# Antibody Fv variants against an NPAAA-clade glutathione transferase

The target is a glutathione transferase from the NPAAA clade.

Target sequence: MSLQLVLLIKNIVGVSWKSVFTVDEKEREKNVAETYEGLQFLENEIKEKKFFGGEELGLVDITAVYVAYWIPLVQEIAGLELLTTEKFPNLYRWTQEFVNHPIVKESLPPRDPVFAFFKGRYEGLLASK

Starting Fv, with each chain numbered sequentially: VH: EVQLVESGGGLVQPGRSLRLSCTASGFTLSSYWMSWVRQAPGKGLEWVAEIFIKATDYHTEYAESVKGRFTISRDDSKSIVYLQMNSLRTEDTALYYCTRVEGYFDEETIEFSLSMDVWGKGTTVTVSS VL: DIQMTQSPSSVSASVGDRVTITCRASQSVSLWFNWYQQKPGKAPKLLIYAASRLQSGVPSRFSGSGSGTDFTLTISSLQPEDFASYFCQQTWGYPKTFGGGTKVEME

A model of the two together, with the target as the first chain:
């Protein structure tokens, strides 16, 4: 059960990543649609809960750091709208609460260097077509 | 082939300045972060400075030992990275390497890391009276 | 600053020996960890990135393991060309610090 959910979460991030670094518009649209399907599943799971583990962080929450960290970064790099309050209100609230949790905050990679690296690669990709 | 060639090293007196150049070939410099690493005679490796890409307004980072005295810069149109070294001290004596910073991202495991995958042969700076 | 404590500082070994070098970070660096090889008079060469992944062209007798704070480089059967210095490096935080190095030399 938990392993299957871990794989789902990593797949969501993976396909969202492909939506940034794919120049073919149809393939981008497919990856965006698959990202939405995964985010919708997580939205349904977090609905009416503070965390996926209930009142406290659980294994799913710790694994879901990939969503809370990487999806907003993908959005900003490519100018996409993936995880927003309008589309996924409960999941969006969870990401804000999760990244500010004391245990999580210190373990996340530095965002600015990671953003700068991938933004540069994305711009280089666009220039090469 | 991918290559980095440093130049501009030499023998200088304390308090003087030098400018190192690093000429890149075989890849698009503007897509990569670049660093300088130095190695004092008989000693280990010391990271000195790093410069990001245009998307970050060429953000820079420096080792504390050189901050305020050294300036890293780049000219992407010429495929050159520079290290301006002011107020040189005897402890700045080293072989200076130019390095390319590469990012690795695994879409399946959602893991990221940085490495220095290409190194020049270095240019020697000797600061002595 | 993240300090990288590398040990041993030197190893005397013979061709065919198994050599193990360790590196400890003063705080977690996740998988933002690399190994470099440097032969005398030459520039460092990337050997292993992301803690365990071999750079292209690196022989399979080299392997890396670890995550977080404790990392290991292993040479399963030392070859004559492997006598060199080895450096670990973290790239998680600034400054991007290296270990003090391990010189692998002929017994």
């Amino acid at each position: 059960m938990s392993l299957q959910l871990v794989l789902l979460i990593k797949n969501i991030v993976g396909v969202s990543w492909k939506s940034v670094f794919t120049v073919d518009e149809k393939e981008r649209e497919k990856n965006v649609a698959e990202t939405y399907e995964g985010l919708q599943f997580l939205e349904n799971e977090i609905k009416e809960k503070k965390f996926f583990g209930g009142e406290e962080l659980g294994l799913v929450d710790i694994t879901a750091v990939y969503v809370a960290y990487w999806i907003p970064l993908v959005q900003e790099i490519a100018g996409l709208e993936l995880l927003t309050t309008e589309k996924f209100p409960n999941l969006y609230r969870w990401t804000q609460e999760f990244v500010n949790h004391p245990i999580v905050k210190e373990s996340l990679p530095p965002r600015d260097p990671v953003f700068a690296f991938f933004k540069g690669r994305y711009e280089g990709l666009l220039a090469s077509k | 082939e991918v290559q980095l060639v440093e130049s501009g090293g030499g023998l200088v007196q304390p308090g003087r300045s030098l400018r190192l150049s690093c000429t890149a070939s075989g890849f698009t410099l503007s897509s990569y972060w670049m660093s300088w690493v130095r190695q004092a005679p008989g000693k280990g490796l010391e990271w000195v400075a790093e410069i990001f890409i245009k998307a970050t307004d060429y953000h820079t980072e420096y080792a504390e030992s050189v901050k305020g005295r050294f300036t890293i810069s780049r000219d992407d149109s010429k495929s050159i990275v520079y290290l301006q070294m002011n107020s040189l001290r005897t402890e700045d004596t080293a072989l200076y390497y130019c390095t390319r910073v590469e990012g690795y991202f695994d879409e399946e495991t959602i893991e990221f890391s940085l490495s220095m995958d290409v190194w020049g042969k270095g240019t020697t700076v000797t600061v002595s009276s | 600053d993240i300090q990288m404590t590398q040990s041993p500082s030197s190893v005397s070994a013979s061709v065919g020996d198994r050599v193990t070098i360790t590196c400890r970070a003063s705080q977690s660096v996740s998988l933002w960890f690399n190994w470099y090889q440097q032969k005398p008079g030459k520039a460092p060469k990337l050997l292993i990135y992301a803690a365990s992944r071999l750079q292209s062209g690196v022989p399979s007798r080299f392997s890396g393991s670890g995550s977080g704070t404790d990392f290991t480089l292993t040479i399963s059967s030392l070859q004559p060309e492997d006598f060199a210095s080895y450096f670990c490096q973290q790239t998680w935080g600034y400054p991007k610090t290296f270990g003090g190095g391990t010189k692998v030399e002929m017994e």

All structures and binding effects described here are computational predictions, not measurements.

## The heavy-chain loops

The first variant carries heavy T56I/F112E. In the starting design, heavy T56 in CDR-H2 rests on target A116, and heavy F112 in CDR-H3 sits among target W70, V114, F117 and F118. The pair is predicted to bind worse than the start and is dropped. No reliable bound structure emerges. A carboxylate in such a nonpolar site is a likely cause, although the two mutations are not tested separately.

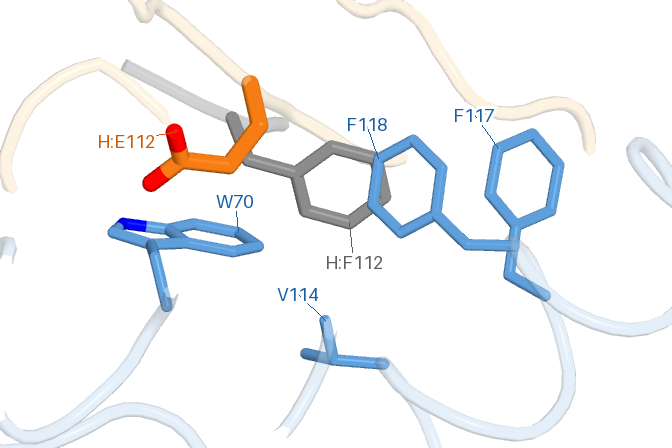
Heavy F112E beside target W70, V114, F117 and F118, with the old side chain in gray, the new one in orange and target residues in blue. Each close-up shows one of several predicted models, with close polar atoms joined by dashes; the description keeps to bonds found in a majority of the models.

Heavy Y32W enlarges a CDR-H1 ring that lies against target R121. The mutation is predicted to be neutral, so the starting design stays. Tryptophan touches the same arginine, while neighboring heavy W33 loses contact with target A116. The larger ring appears to find nothing new to cover.

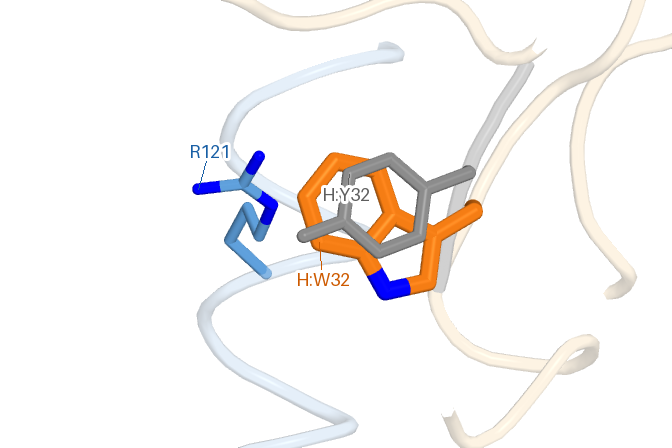
Heavy Y32W next to target R121.

Heavy V101Y alters a CDR-H3 residue that has no persistent contact with the target. This variant is predicted to bind more tightly and becomes the best design so far. The tyrosine makes no lasting contact either, but the surrounding interface shifts. Heavy F52 reaches target D112, heavy T56 reaches target F115, heavy I53 moves from target G120 to A116, and heavy E107 leaves target K18. Direct contacts at the mutated position do not explain the gain, which may come from how the loops are seated.

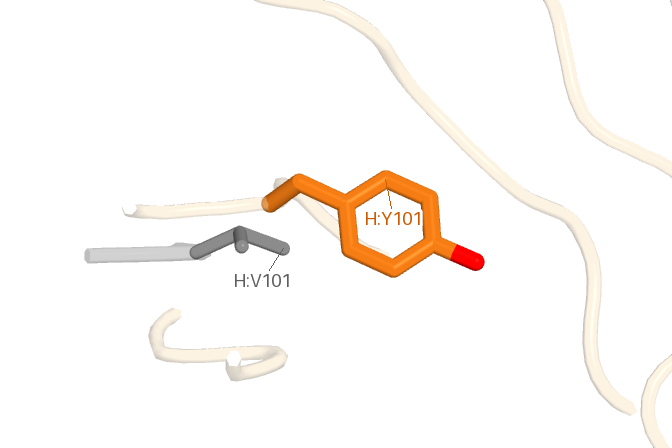
Heavy V101Y, with no target residue near enough to be drawn.

## CDR-H3 and the aromatic patch

Heavy F112Y adds a hydroxyl to the ring that contacts target W70, V114, F117 and F118. By the model, the variant is far less likely to bind, and phenylalanine is retained. The complex cannot be modelled with confidence. This nonpolar site probably lacks the room or the hydrogen-bond partner that a hydroxyl needs, which fits the earlier result with glutamate.

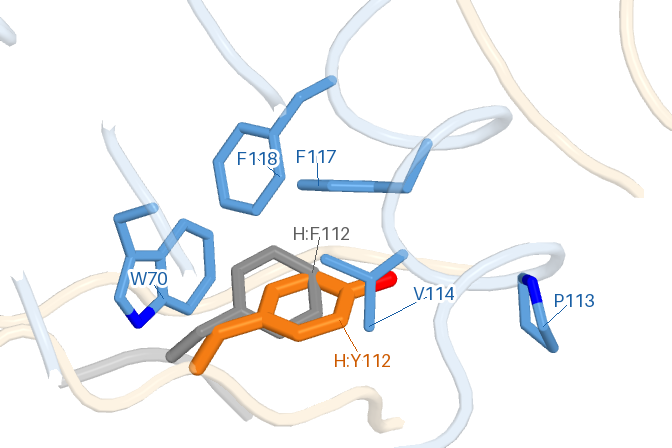
Heavy F112Y among target W70, P113, V114, F117 and F118.

Heavy F105I replaces another CDR-H3 ring, one that lies against target W17, W70 and F118. Predicted binding is much weaker, and the mutation is discarded. With no dependable structure, the new contacts are unknown. A short, β-branched side chain is plausibly a poor substitute for a flat ring among aromatic neighbors.

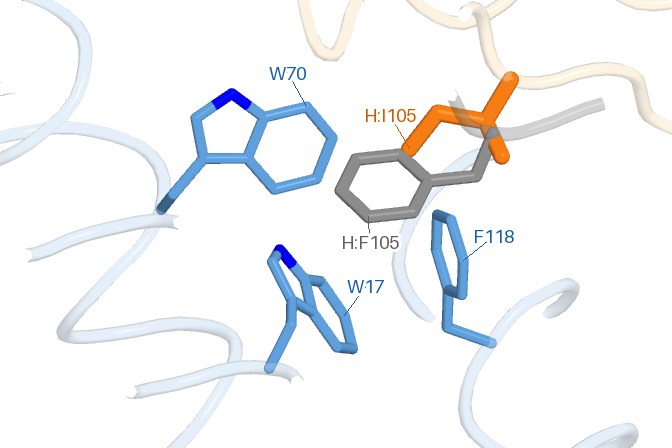
Heavy F105I with target W17, W70 and F118.

Heavy I110F makes the opposite exchange farther along the loop, where isoleucine touches target V13, Y66 and W70. It is expected to enhance affinity and is carried forward with heavy V101Y. Phenylalanine keeps those partners and also reaches target W17. Nearby, heavy T109 gains a backbone hydrogen bond to target Y66, while heavy F112 loses contact with target W70. The broader side chain seems to fill this aromatic patch more completely.

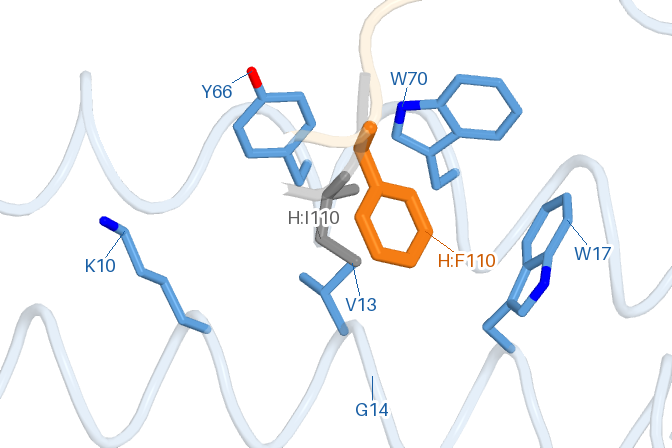
Heavy I110F and nearby target residues, including V13, W17, Y66 and W70.

Heavy G103R puts a long, charged side chain on a CDR-H3 glycine that only grazes target F117. The mutation is predicted to be strongly deleterious and is not kept. The model finds no convincing placement for the Fv. Arginine may crowd the interface, or the loop may need a backbone shape that glycine adopts most easily.

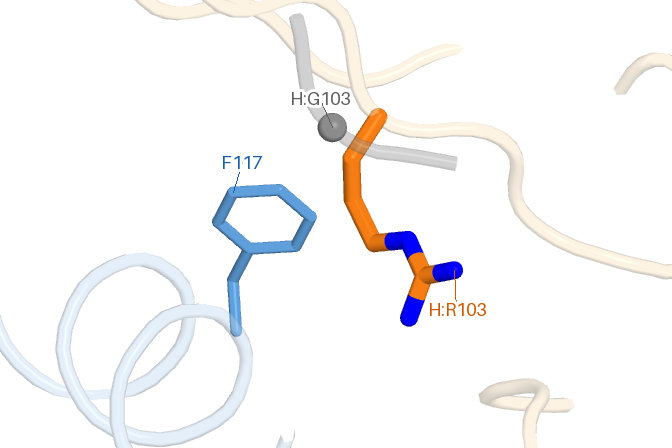
Heavy G103R near target F117.

Heavy F105L returns to the ring that contacts target W17, W70 and F118. The variant is predicted to bind worse, so phenylalanine stays. Leucine holds target W70 and F118 but misses W17. Elsewhere, heavy Y32 gains contact with target R121, and target W70 gains packing from heavy F112 and a backbone hydrogen bond with heavy F110. Heavy W33 loses target A116, and light W32 loses target P113. The penalty is milder than with isoleucine, though the two are tested on different backgrounds. Both results suggest that this site needs the reach of a ring.

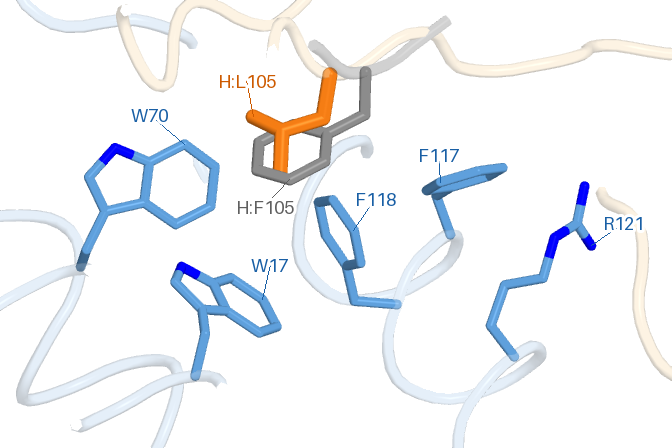
Heavy F105L with target W17, W70, F117, F118 and R121.

Heavy F110M substitutes a flexible chain for the ring that spans target V13, W17, Y66 and W70. It is expected to reduce affinity and is set aside. Methionine touches the same residues as the original isoleucine and likewise misses target W17, while heavy W33 loses target A116. Hydrophobic character alone apparently does not replace the ring.

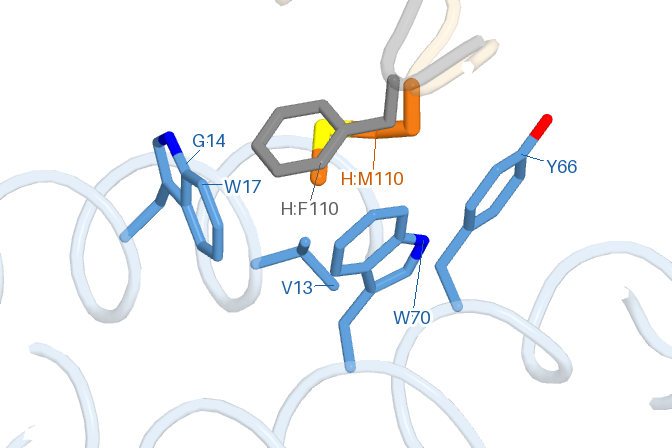
Heavy F110M with target V13, G14, W17, Y66 and W70.

## CDR-L1 and the proline-rich stretch

Light W32L changes a CDR-L1 tryptophan that, in the best design so far, covers target P109, P110, P113 and V114. The variant is predicted to bind more weakly, and tryptophan is retained. Leucine only brushes target P110, and the backbone hydrogen bond from heavy T109 to target Y66 disappears. Proline rings stack well on aromatic faces, so the loss of the broad indole is the likely cost.

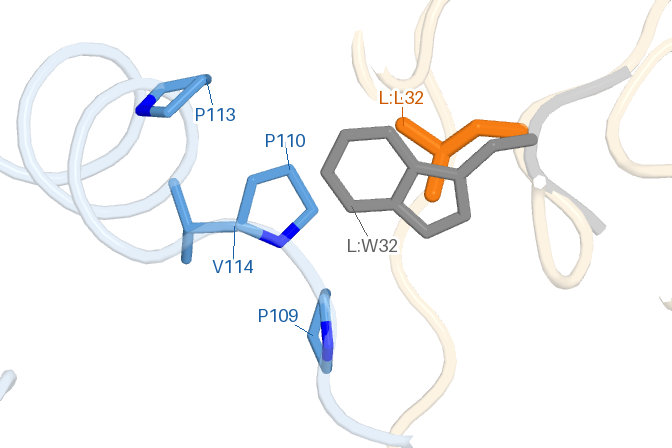
Light W32L beside target P109, P110, P113 and V114.

## CDR-H2, CDR-L3 and CDR-H3 along the target helices

Heavy I53E/F105I alters a CDR-H2 residue resting on target A116 together with the ring that meets target W17, W70 and F118. The combination is predicted to bind far worse and is rejected. It yields no trustworthy complex. Heavy F105I alone carries a similarly large penalty in the earlier variant, so little can be concluded about the glutamate.

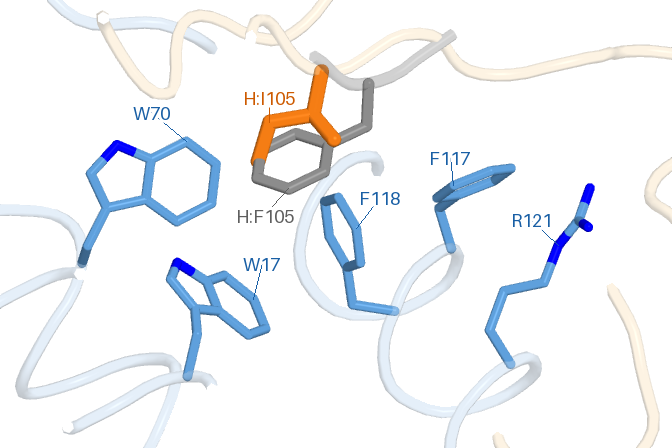
Heavy F105I, from the double mutant, with target W17, W70, F117, F118 and R121.

The next variant pairs heavy F52Y with light G93R. Heavy F52 contacts target D112, P113 and A116, whereas light G93 in CDR-L3 has no stable partner on the target. Together the mutations are predicted to be beneficial, and both enter the best design so far. Tyrosine keeps the same contacts, light R93 forms hydrogen bonds to the backbone of target E106 and L108, and the bond from heavy T109 to target Y66 is lost. Arginine is a good donor to backbone carbonyls, which could explain the gain, but neither mutation is tested alone.

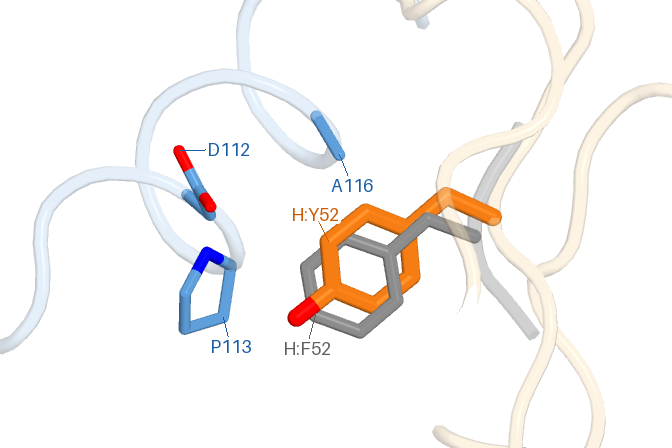
Heavy F52Y against target D112, P113 and A116.

Heavy Y52W further enlarges the ring facing target D112, P113 and A116. Predicted binding is about the same, and tyrosine stays. Tryptophan touches the same residues. A close approach between the like charges of heavy E61 and target D112 goes away, but so does the contact of light W32 with target P113. These changes may offset each other, and the extra ring area brings no evident advantage.

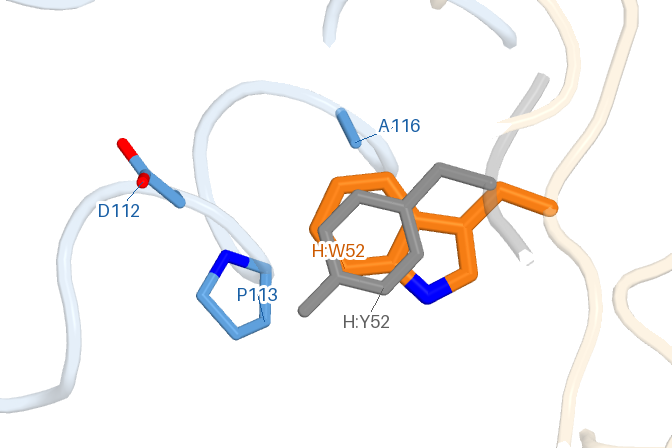
Heavy Y52W against target D112, P113 and A116.

Heavy F110L places leucine where phenylalanine contacts target V13, W17, Y66 and W70. The model rates this variant less likely to bind, and it is not carried forward. Leucine keeps target V13 and Y66 but reaches neither tryptophan. Of the side chains tried here, only phenylalanine engages target W17, which may be why it is preferred.

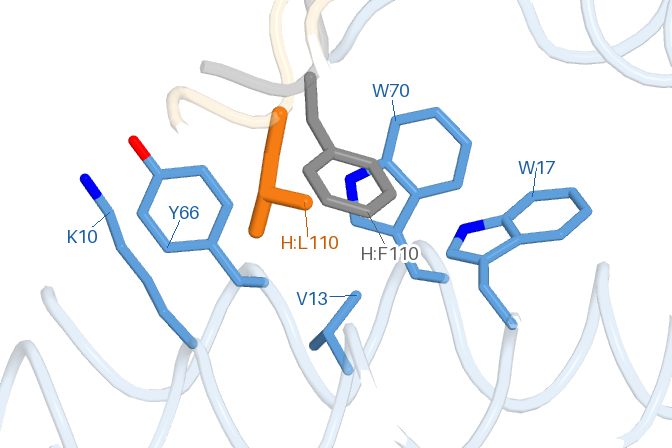
Heavy F110L with target K10, V13, W17, Y66 and W70.

Heavy G103D introduces a short acidic side chain at the glycine that skims target F117. The mutation is predicted to be deleterious, so glycine remains. Aspartate does settle against target F117, but an aromatic face offers little to a carboxylate that has to shed water. The loss of glycine's backbone freedom may also contribute.

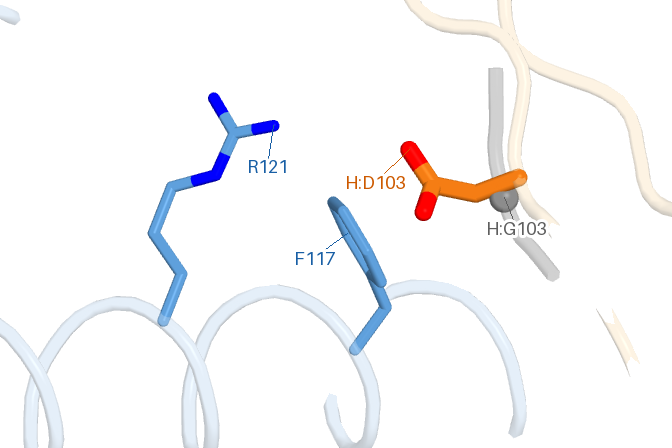
Heavy G103D near target F117 and R121.

Heavy Y52R exchanges the ring on target D112, P113 and A116 for a positively charged side chain. The variant is predicted to bind better and becomes the best design so far. Arginine forms a salt bridge with target D112 and still lies against A116, though no longer against P113. Heavy A55 and T56 gain contacts with target E123 and K119, respectively, while light R93 loses its hydrogen bond to target L108. Charge pairing, which none of the aromatic residues offers, is the likely reason for the improvement.

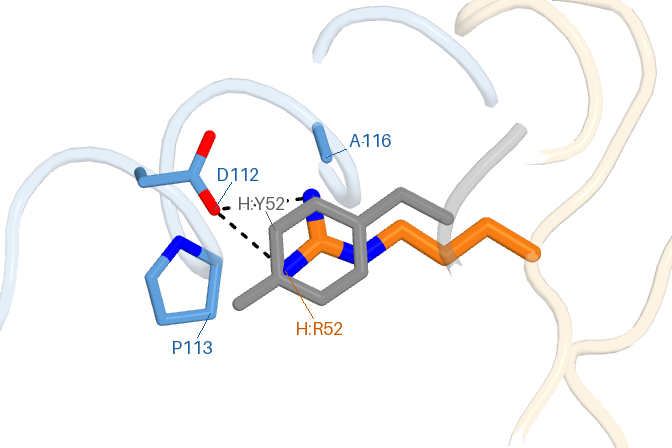
Heavy Y52R against target D112, P113 and A116.

Heavy G103Y puts a ring on the glycine, which now lightly touches target F117 and R121. It is expected to reduce affinity and is not adopted. Tyrosine packs against target F117 and forms a hydrogen bond to R121, so its contacts do not explain the loss. Basic, acidic and aromatic replacements all fare worse, which suggests that the loop depends on glycine's small size or flexibility.

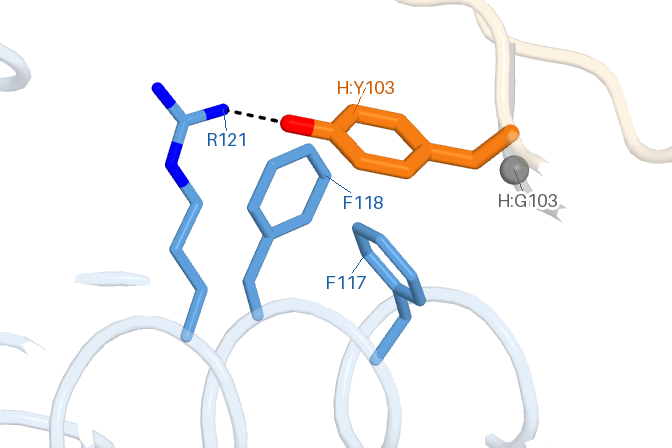
Heavy G103Y near target F117, F118 and R121.

## The interface as a whole

The best design overall carries heavy F52R/V101Y/I110F and light G93R. It is predicted to bind far better than the starting design, and its interface is modelled with confidence.

Final design: VH: EVQLVESGGGLVQPGRSLRLSCTASGFTLSSYWMSWVRQAPGKGLEWVAEIRIKATDYHTEYAESVKGRFTISRDDSKSIVYLQMNSLRTEDTALYYCTRYEGYFDEETFEFSLSMDVWGKGTTVTVSS VL: DIQMTQSPSSVSASVGDRVTITCRASQSVSLWFNWYQQKPGKAPKLLIYAASRLQSGVPSRFSGSGSGTDFTLTISSLQPEDFASYFCQQTWRYPKTFGGGTKVEME

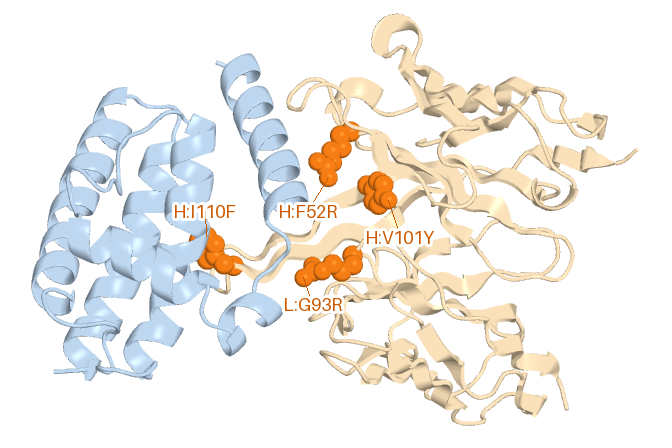
The whole final complex, with the target in pale blue, the binder in pale orange and the side chains that differ from the start as orange spheres.

The predictions favor a binder that meets the target's nonpolar helical surface with phenylalanines from CDR-H3. Heavy F105 covers target W17, W70 and F118, heavy F110 covers target V13, W17, Y66 and W70, and heavy F112 covers target V114, F117 and F118. Tryptophans line the adjoining proline-rich stretch, with light W92 on target L108 to P110, light W32 on target P110 and V114, and heavy W33 on target P113, A116 and F117. Of these tryptophans, only light W32 is tested by mutation.

Around this core, the predictions favor arginine at heavy 52, opposite target D112, and tyrosine over valine at heavy 101, apparently for an indirect reason. Light R93 is supported only as part of a pair. They disfavor aliphatic replacements for the rings at heavy 105, heavy 110 and light 32, a polar group at heavy 112, and every side chain tried in place of heavy G103, even those that add contacts.